Interviewer: The surface this antibody Fv covers is a patch of strand, loop and helix on a DUF3081 family protein from Ferrimonas.

The target sequence is: MRNQLDTRRLLQVYQKVCDLGVPGPQGYQFKGVLAWRDFDGYTLFLSDQVVTLTLLFHNRYQLDYPDGAALDQFLVRIEAVATAALTVKS

The starting antibody is: VH: EVQLLESGPELVRLGASVKVSCKASGYTFTDFLMYWVKQSHGKSLEWIGYIFPEYGTTSYNQKFKGKATLTVDKSSSTAFMHLNSLTSEDSAVYYCARSNRYGGRYAGMAYWGQGTSVTVSS VL: DIVMTQAAPSVPVTPGESVSISCRSSKSLDDSYGNTHLYWFLQRPGQSPQLLIYRVSNRASGVPDRFSGSGSGTAFTLRISKVEAEDVGVYYCMQGRDSPDTFGGGTKLDVK

Here is the predicted structure of the unmutated complex.
């Protein structure tokens, strides 16, 4: 991939969704971003329903998205979570 | 095998509404986006939008916002497009198309319905 | 909206010849992840569109090797080597970089 996201920031986003989000059937949700993990606990997921980012071992990730507009919107949502205040929301 | 079977031709009056259906088979309906595309006679293709059946999430071409409404019925594996306030400009063939992935990469509109002809008359 | 331009509305060809169909976009089709959102479709007379090429150069399943895509940024080409009679139809490019997705006006391949 030519333009890579910072995996440390992605892990922080994952943790923020889990810490600040509301629980649901798939995992936690915060600012339109869902976070969950697979059964073995080693693969982490972030999604806005349409776009899914999979965090893999060894600082790798994959993105599954239908078009450029969907990717752009997802990245905006990821940044909104990353910059969110630590104050918990109901 | 993946099949998308659209509803039959429609002859409708100016100002009326029409609902086109797209029945999917041969795959898990909720796993893939469903696109809708318009083709006016003798013209190119126009993207209307898509719906993700799992969540009901939609994305619309702004040109068709207010004209077209995309919905699904998960229990019947059917996607629907509702067109309101029909004018002669809405006369066209309308296609449903399913997204695909190849090797984990999105591959666009890979499977198409046979098309539904909508003719708007006075 | 991104405008997709296919300058040639029609190209005559004799079976066995090779042909190129051009497509230009009004804006780069590259995204920030490194993908380029350019697609090619064939619509044979009386049929639904068929996906040929996705993301510039990848052939869809079942599409013969004689079809190849190339290009970057704003300029793209579909090449058909050794054209066959079944290749008759209208070829459309489409971009998926910005919403809405938009199609070119089409290029008709007239196979003699």
């Amino acid at each position: 991939m030519r333009n890579q996201l910072d995996t440390r920031r992605l892990l922080q986003v994952y943790q923020k969704v889990c810490d600040l989000g509301v629980p649901g059937p798939q995992g936690y949700q915060f600012k339109g971003v869902l976070a969950w993990r697979d059964f073995d606990g080693y693969t982490l997921f972030l999604s806005d329903q349409v776009v899914t980012l999979t965090l893999l071992f060894h600082n790798r990730y994959q993105l599954d998205y239908p078009d450029g507009a969907a990717l752009d919107q997802f990245l905006v949502r990821i940044e909104a979570v990353a910059t969110a205040a630590l104050t918990v929301k109901s | 095998e993946v099949q998308l079977l659209e509803s039959g031709p429609e002859l409708v009056r100016l100002g009326a509404s029409v609902k086109v259906s797209c029945k999917a088979s041969g795959y898990t309906f909720t796993d893939f986006l469903m696109y809708w595309v318009k083709q006016s006679h003798g013209k190119s293709l126009e993207w209307i939008g898509y719906i993700f059946p799992e969540y009901g999430t939609t994305s619309y071409n702004q040109k068709f916002k207010g004209k077209a409404t995309l919905t699904v019925d998960k229990s019947s594996s059917t996607a629907f497009m509702h067109l309101n306030s029909l004018t002669s400009e809405d006369s066209a063939v309308y296609y449903c198309a399913r997204s695909n992935r190849y090797g984990g990469r999105y591959a666009g509109m890979a499977y198409w319905g046979q098309g539904t002809s909508v003719t708007v008359s006075s | 909206d991104i405008v997709m331009t296919q300058a040639a509305p029609s190209v005559p060809v004799t079976p066995g010849e090779s042909v190129s169909i051009s497509c230009r976009s009004s804006k780069s089709l590259d995204d920030s992840y490194g993908n380029t959102h350019l697609y090619w479709f064939l619509q044979r007379p009386g049929q639904s569109p068929q996906l040929l090429i996705y993301r510039v150069s990848n052939r869809a399943s079942g599409v013969p090797d004689r079809f190849s895509g190339s290009g970057s940024g704003t300029a793209f080409t579909l090449r058909i080597s050794k054209v066959e009679a079944e290749d008759v139809g209208v070829y459309y490019c489409m971009q998926g970089r910005d919403s809405p997705d938009t199609f070119g006006g089409g290029t008709k391949l007239d196979v003699k």

How do they meet?

Designer: The heavy chain lies over target Q49, V50, D64 and P66, and the light chain covers much of the stretch from Y61 to D72. Numbering is sequential along each chain; antibody residues are marked heavy or light, and the rest are the target's. All structures here are computed, so every effect on binding is a prediction, not a measurement.

Interviewer: What's the verdict on the first step, light R97->D?

Designer: Very unfavourable, with much weaker predicted binding. The arginine, in CDR-L3, forms a salt bridge with D72 and a backbone hydrogen bond with A69. Aspartate yields no reliable pose, plausibly because it sets one negative charge against another.

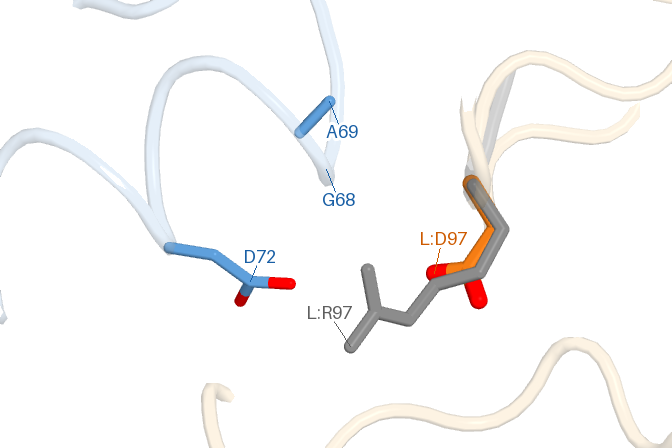
Light R97->D overlaid on the earlier pose near G68, A69 and D72, with the old side chain gray, the new one orange and target residues blue. These views use one predicted model apiece and draw its polar contacts as dashes; some don't hold up in repeat predictions, and the text doesn't count them.

Interviewer: Does light Y33->M undermine what the parent sequence already does well?

Designer: No, it's predicted to build on it, and this becomes the parent sequence. The CDR-L1 tyrosine rests against Y61, L63 and Y65 and hydrogen-bonds to the L63 backbone. Methionine gives up that bond and Y65 but reaches N3, L5 and L71. A flexible nonpolar chain seems to suit this largely hydrophobic patch.

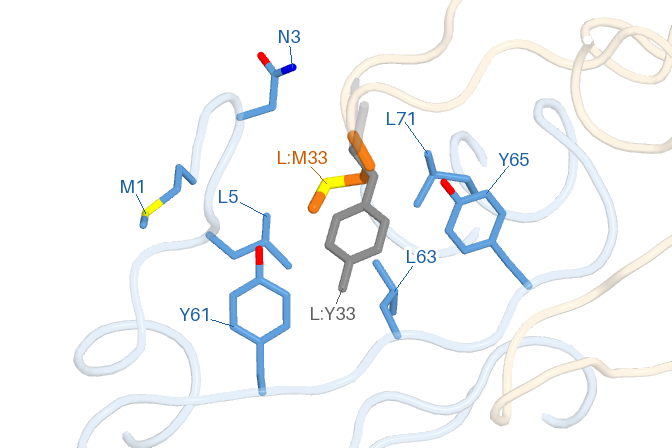
Light Y33->M among target N3, L5, Y61, L63, Y65 and L71.

Interviewer: Before I put light S99->F on the order sheet, does it hurt binding?

Designer: Yes, predicted binding suffers badly. The serine only grazes A69, and with phenylalanine the antibody can't be placed with confidence. There may be no room for a ring.

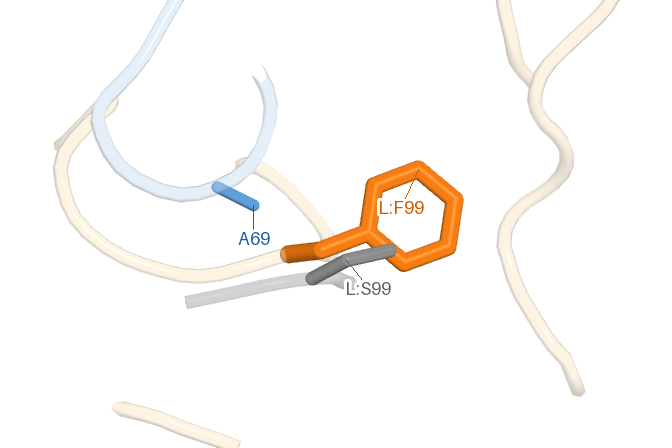
Light S99->F beside target A69.

Interviewer: What's the verdict on light S32->G?

Designer: Binding is expected to be far weaker. Serine brushes N3, L71 and L75, while glycine brushes R2 and N3, and heavy-chain contacts with L34, Q49 and P66 are lost. Such faint local contacts hardly explain the drop, though glycine may loosen CDR-L1.

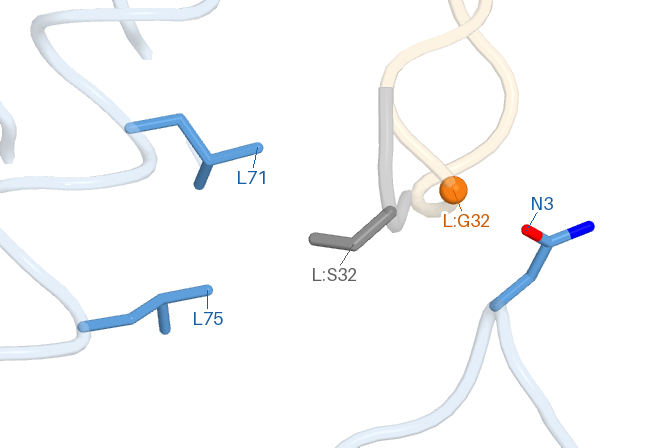
Light S32->G with target N3, L71 and L75.

Interviewer: Does heavy Y50->D undermine the parent sequence?

Designer: Yes, severely, in the prediction. This CDR-H2 ring lies against V50 and P66, and aspartate gives no dependable pose. A short, charged group is probably a poor partner for those nonpolar side chains.

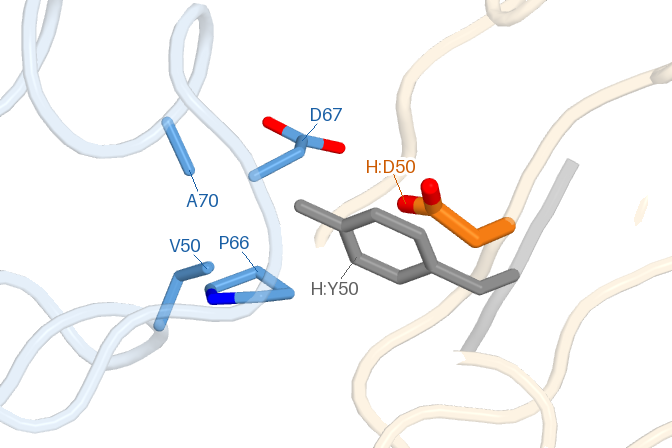
Heavy Y50->D with target V50, P66, D67 and A70.

Interviewer: Before I order light D101->K, does it hurt binding?

Designer: Yes, computed binding falls sharply. The aspartate sits near the like-charged D67, whereas lysine forms a salt bridge with it and a hydrogen bond to the P66 backbone. That looks attractive, but the heavy chain loses packing against L34, V50 and D64, which may outweigh the local gain.

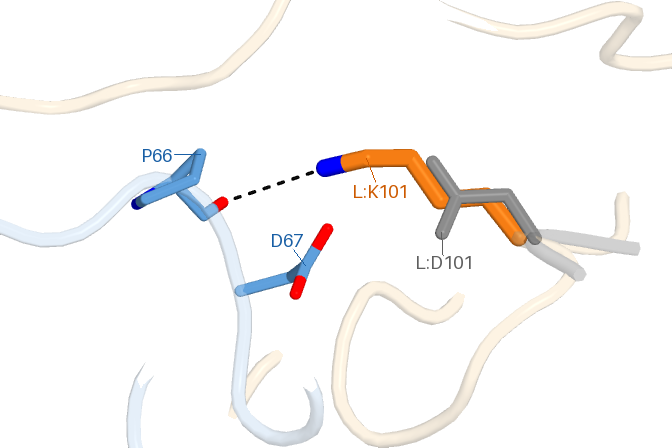
Light D101->K beside target P66 and D67.

Interviewer: And the verdict on heavy F52->K?

Designer: Neutral. Predicted binding is about the same, so the parent sequence stays. Phenylalanine leans on Q49 and V50; lysine instead hydrogen-bonds to the V50 backbone, and heavy Y55 loses touch with L34. The exchange appears roughly even.

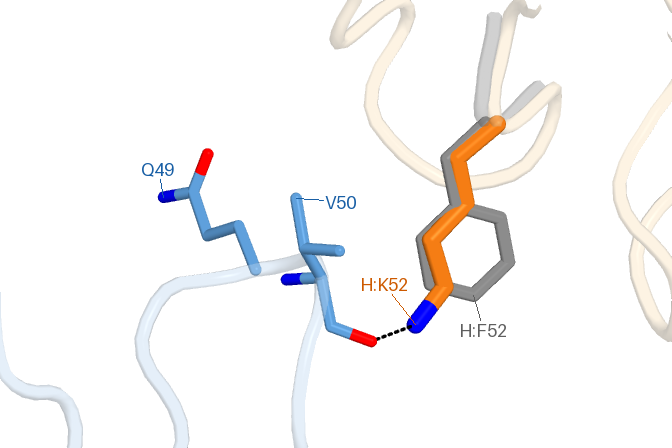
Heavy F52->K beside target Q49 and V50.

Interviewer: Does light D31->M undermine what's already working?

Designer: Yes, modelled binding is much worse. Aspartate hydrogen-bonds to Y65 and nestles against it and L71, while methionine only skims R2 and Y65. The pose shifts, bringing heavy Y35 to D67 but taking heavy Y50 off V50 and P66. The aspartate may help align the whole interface.

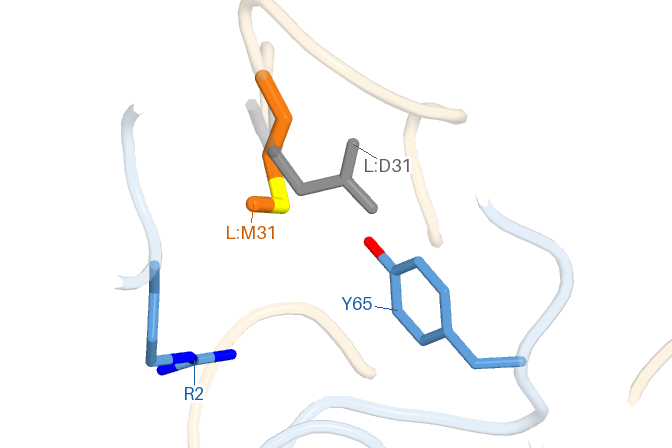
Light D31->M near target R2 and Y65, with the old binder overlaid on the new pose.

Interviewer: Before light R97->Y goes on the order sheet, does binding suffer?

Designer: Yes, it's predicted to suffer greatly. Tyrosine keeps the backbone bond to A69 and adds contact with G68, which light H37 loses, but the D72 salt bridge is gone. Since aspartate also fares badly here, the positive charge probably matters.

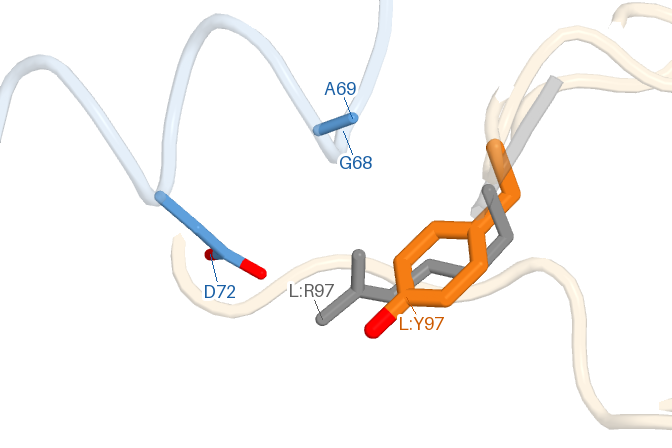
Light R97->Y with target G68, A69 and D72.

Interviewer: What's the verdict on heavy F52->Q/light N35->S?

Designer: Favourable: predicted binding improves, and both changes join the parent sequence. Glutamine trades the ring's packing on Q49 and V50 for a faint touch of Q49, while serine keeps asparagine's hydrogen bond to Y65. The heavy Y106 backbone gains a bond to D64, and heavy T57 switches from Q49's backbone to its side chain. These adjustments may help, but neither change can be credited alone.

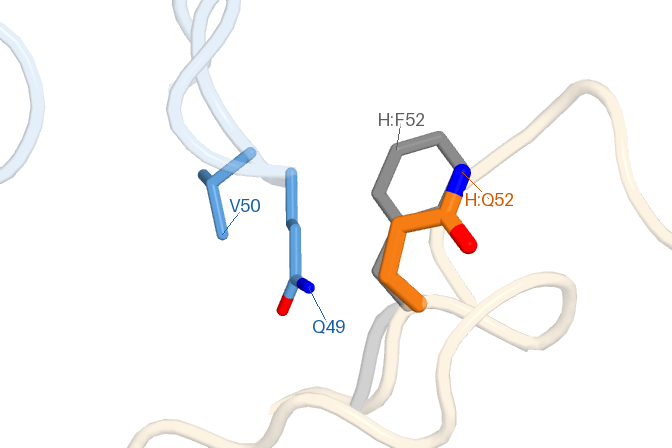
Heavy F52->Q beside target Q49 and V50.

Interviewer: Does heavy Y106->S/light S35->G undermine that new parent sequence?

Designer: Yes, binding is expected to weaken. The CDR-H3 tyrosine covers Y65 and P66 and bonds to D64 through its backbone; serine retains only P66. Glycine in the light chain drops the hydrogen bond to Y65. Both changes reduce contact with Y65, so either could be responsible.

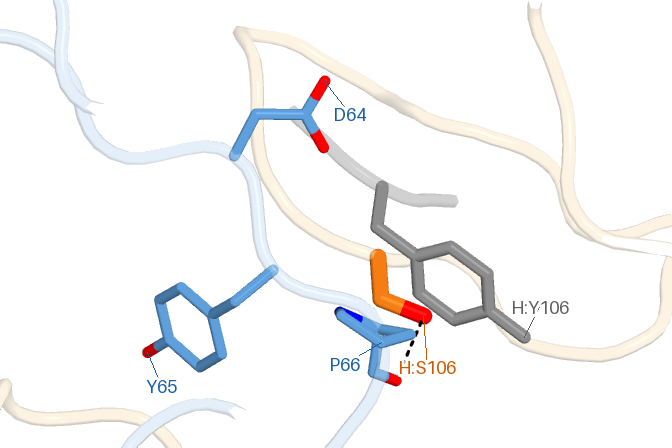
Heavy Y106->S with target D64, Y65 and P66.

Interviewer: If I order heavy Y50->H, does it hurt binding?

Designer: Yes, the predicted loss is large. Tyrosine sits against V50 and P66, but histidine scarcely reaches P66 and D67. A new bond from the light S32 backbone to N3 doesn't compensate. Together with the aspartate result, this suggests the larger, less polar ring is needed.

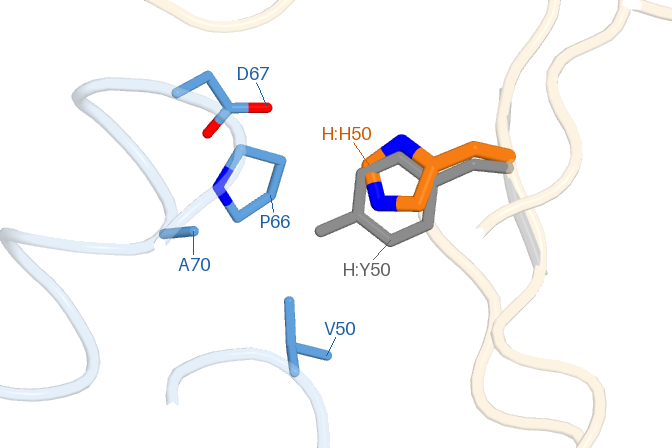
Heavy Y50->H with target V50, P66, D67 and A70.

Interviewer: What's the verdict on heavy G104->R/heavy Y106->F?

Designer: Unfavourable, with weaker computed binding. Glycine makes only glancing contact with Q62, L63 and D64, whereas arginine lies against Q62 and hydrogen-bonds to it. Phenylalanine still covers Y65 and P66, but the backbone bond to D64 disappears. That loss may matter, though this step can't separate the changes.

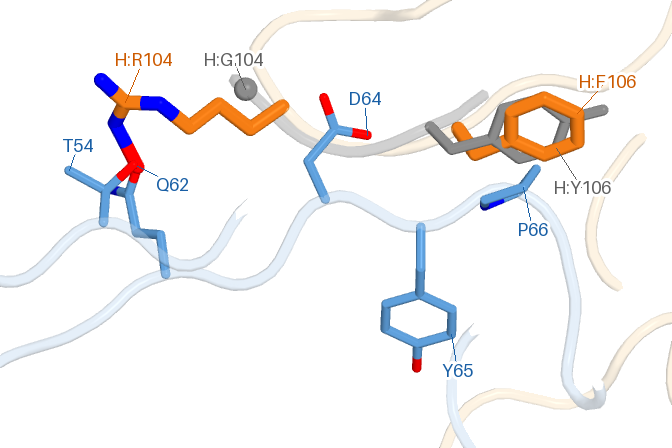
Heavy G104->R/heavy Y106->F with target Q62, D64, Y65 and P66.

Interviewer: Does light G96->H undermine the parent sequence?

Designer: Yes, predicted binding is far poorer. Histidine keeps glycine's backbone bond to G68 and adds packing against D67, so the contacts don't explain it. Its bulk might strain CDR-L3.

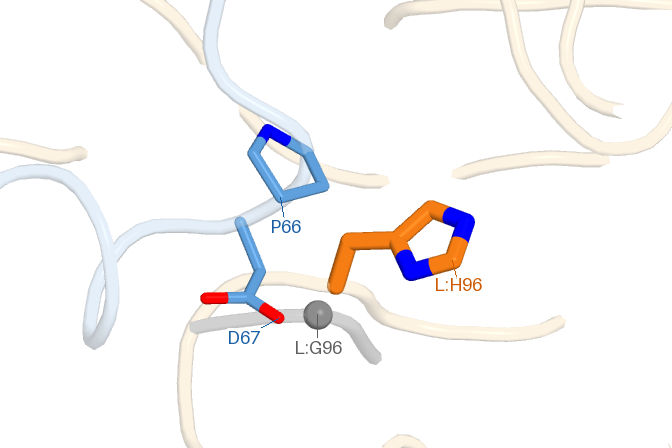
Light G96->H beside target P66 and D67.

Interviewer: Before I write down light G96->S, does it hurt binding?

Designer: No, it's predicted to be essentially neutral, and the parent sequence keeps glycine. The backbone bond to G68 persists. Set beside histidine, this suggests that small size matters more than glycine itself.

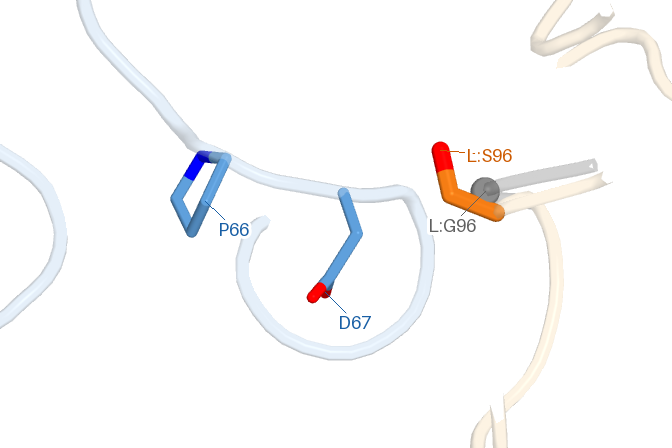
Light G96->S beside target P66 and D67.

Interviewer: What's the verdict on heavy Y55->N/light M33->W?

Designer: Strongly unfavourable for modelled binding. Asparagine stays against Q49 and bonds to its backbone, but loses tyrosine's hydrogen bond to Q26. Tryptophan keeps methionine's contacts with L5, Y61 and L63 while exchanging L71 for Y65. The lost bond, the bulkier ring or both could be the cause.

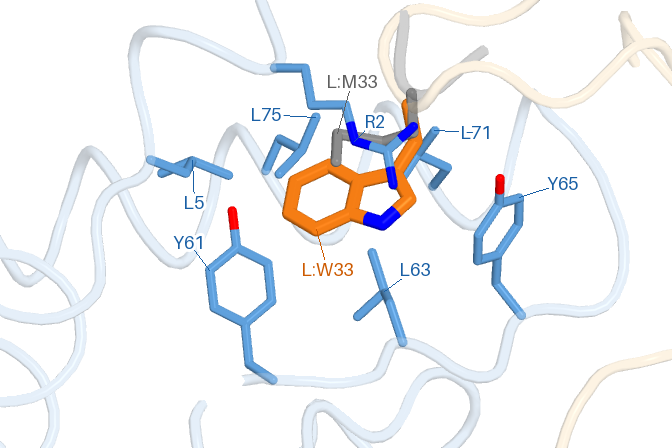
Light M33->W among target L5, Y61, L63, Y65 and L71.

Interviewer: Which design comes out best overall?

Designer: The one carrying heavy F52->Q/light Y33->M/light N35->S. Its predicted binding is far better than the starting antibody's, and its interface is modelled with confidence.

Its sequence is: VH: EVQLLESGPELVRLGASVKVSCKASGYTFTDFLMYWVKQSHGKSLEWIGYIQPEYGTTSYNQKFKGKATLTVDKSSSTAFMHLNSLTSEDSAVYYCARSNRYGGRYAGMAYWGQGTSVTVSS VL: DIVMTQAAPSVPVTPGESVSISCRSSKSLDDSMGSTHLYWFLQRPGQSPQLLIYRVSNRASGVPDRFSGSGSGTAFTLRISKVEAEDVGVYYCMQGRDSPDTFGGGTKLDVK

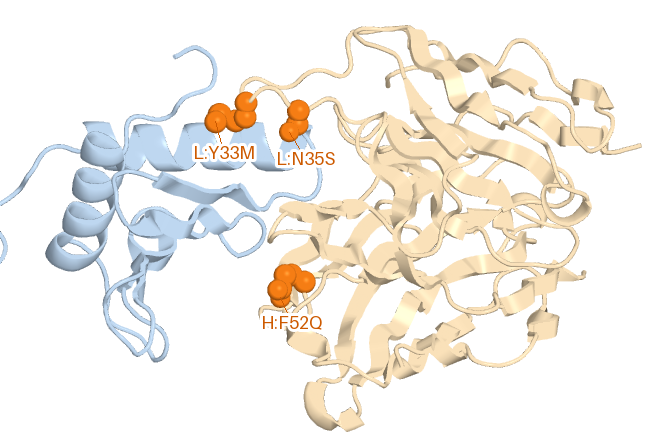
The whole final complex, with the target pale blue, the binder pale orange and side chains that differ from the start as orange spheres.

Interviewer: So what does this target want from a binder?

Designer: The predictions favour a close hold on Y65 and P66, with tyrosines at heavy 50 and 106 for packing, and short hydrogen-bonding partners for Y65 in light D31 and light S35. They favour flexible, nonpolar methionine at light 33 against L5, Y61, L63 and L71, and positively charged light R97 opposite D72. The best design also keeps heavy R101 paired with D64 and heavy Y55 bonded to Q26, though neither is changed in isolation. Heavy 52 tolerates polar side chains.

They argue against bulk at light 96 or 99, glycine at light 32, and smaller polar residues at heavy 50. They also disfavour lysine at light 101, where a new salt bridge comes with lost packing elsewhere.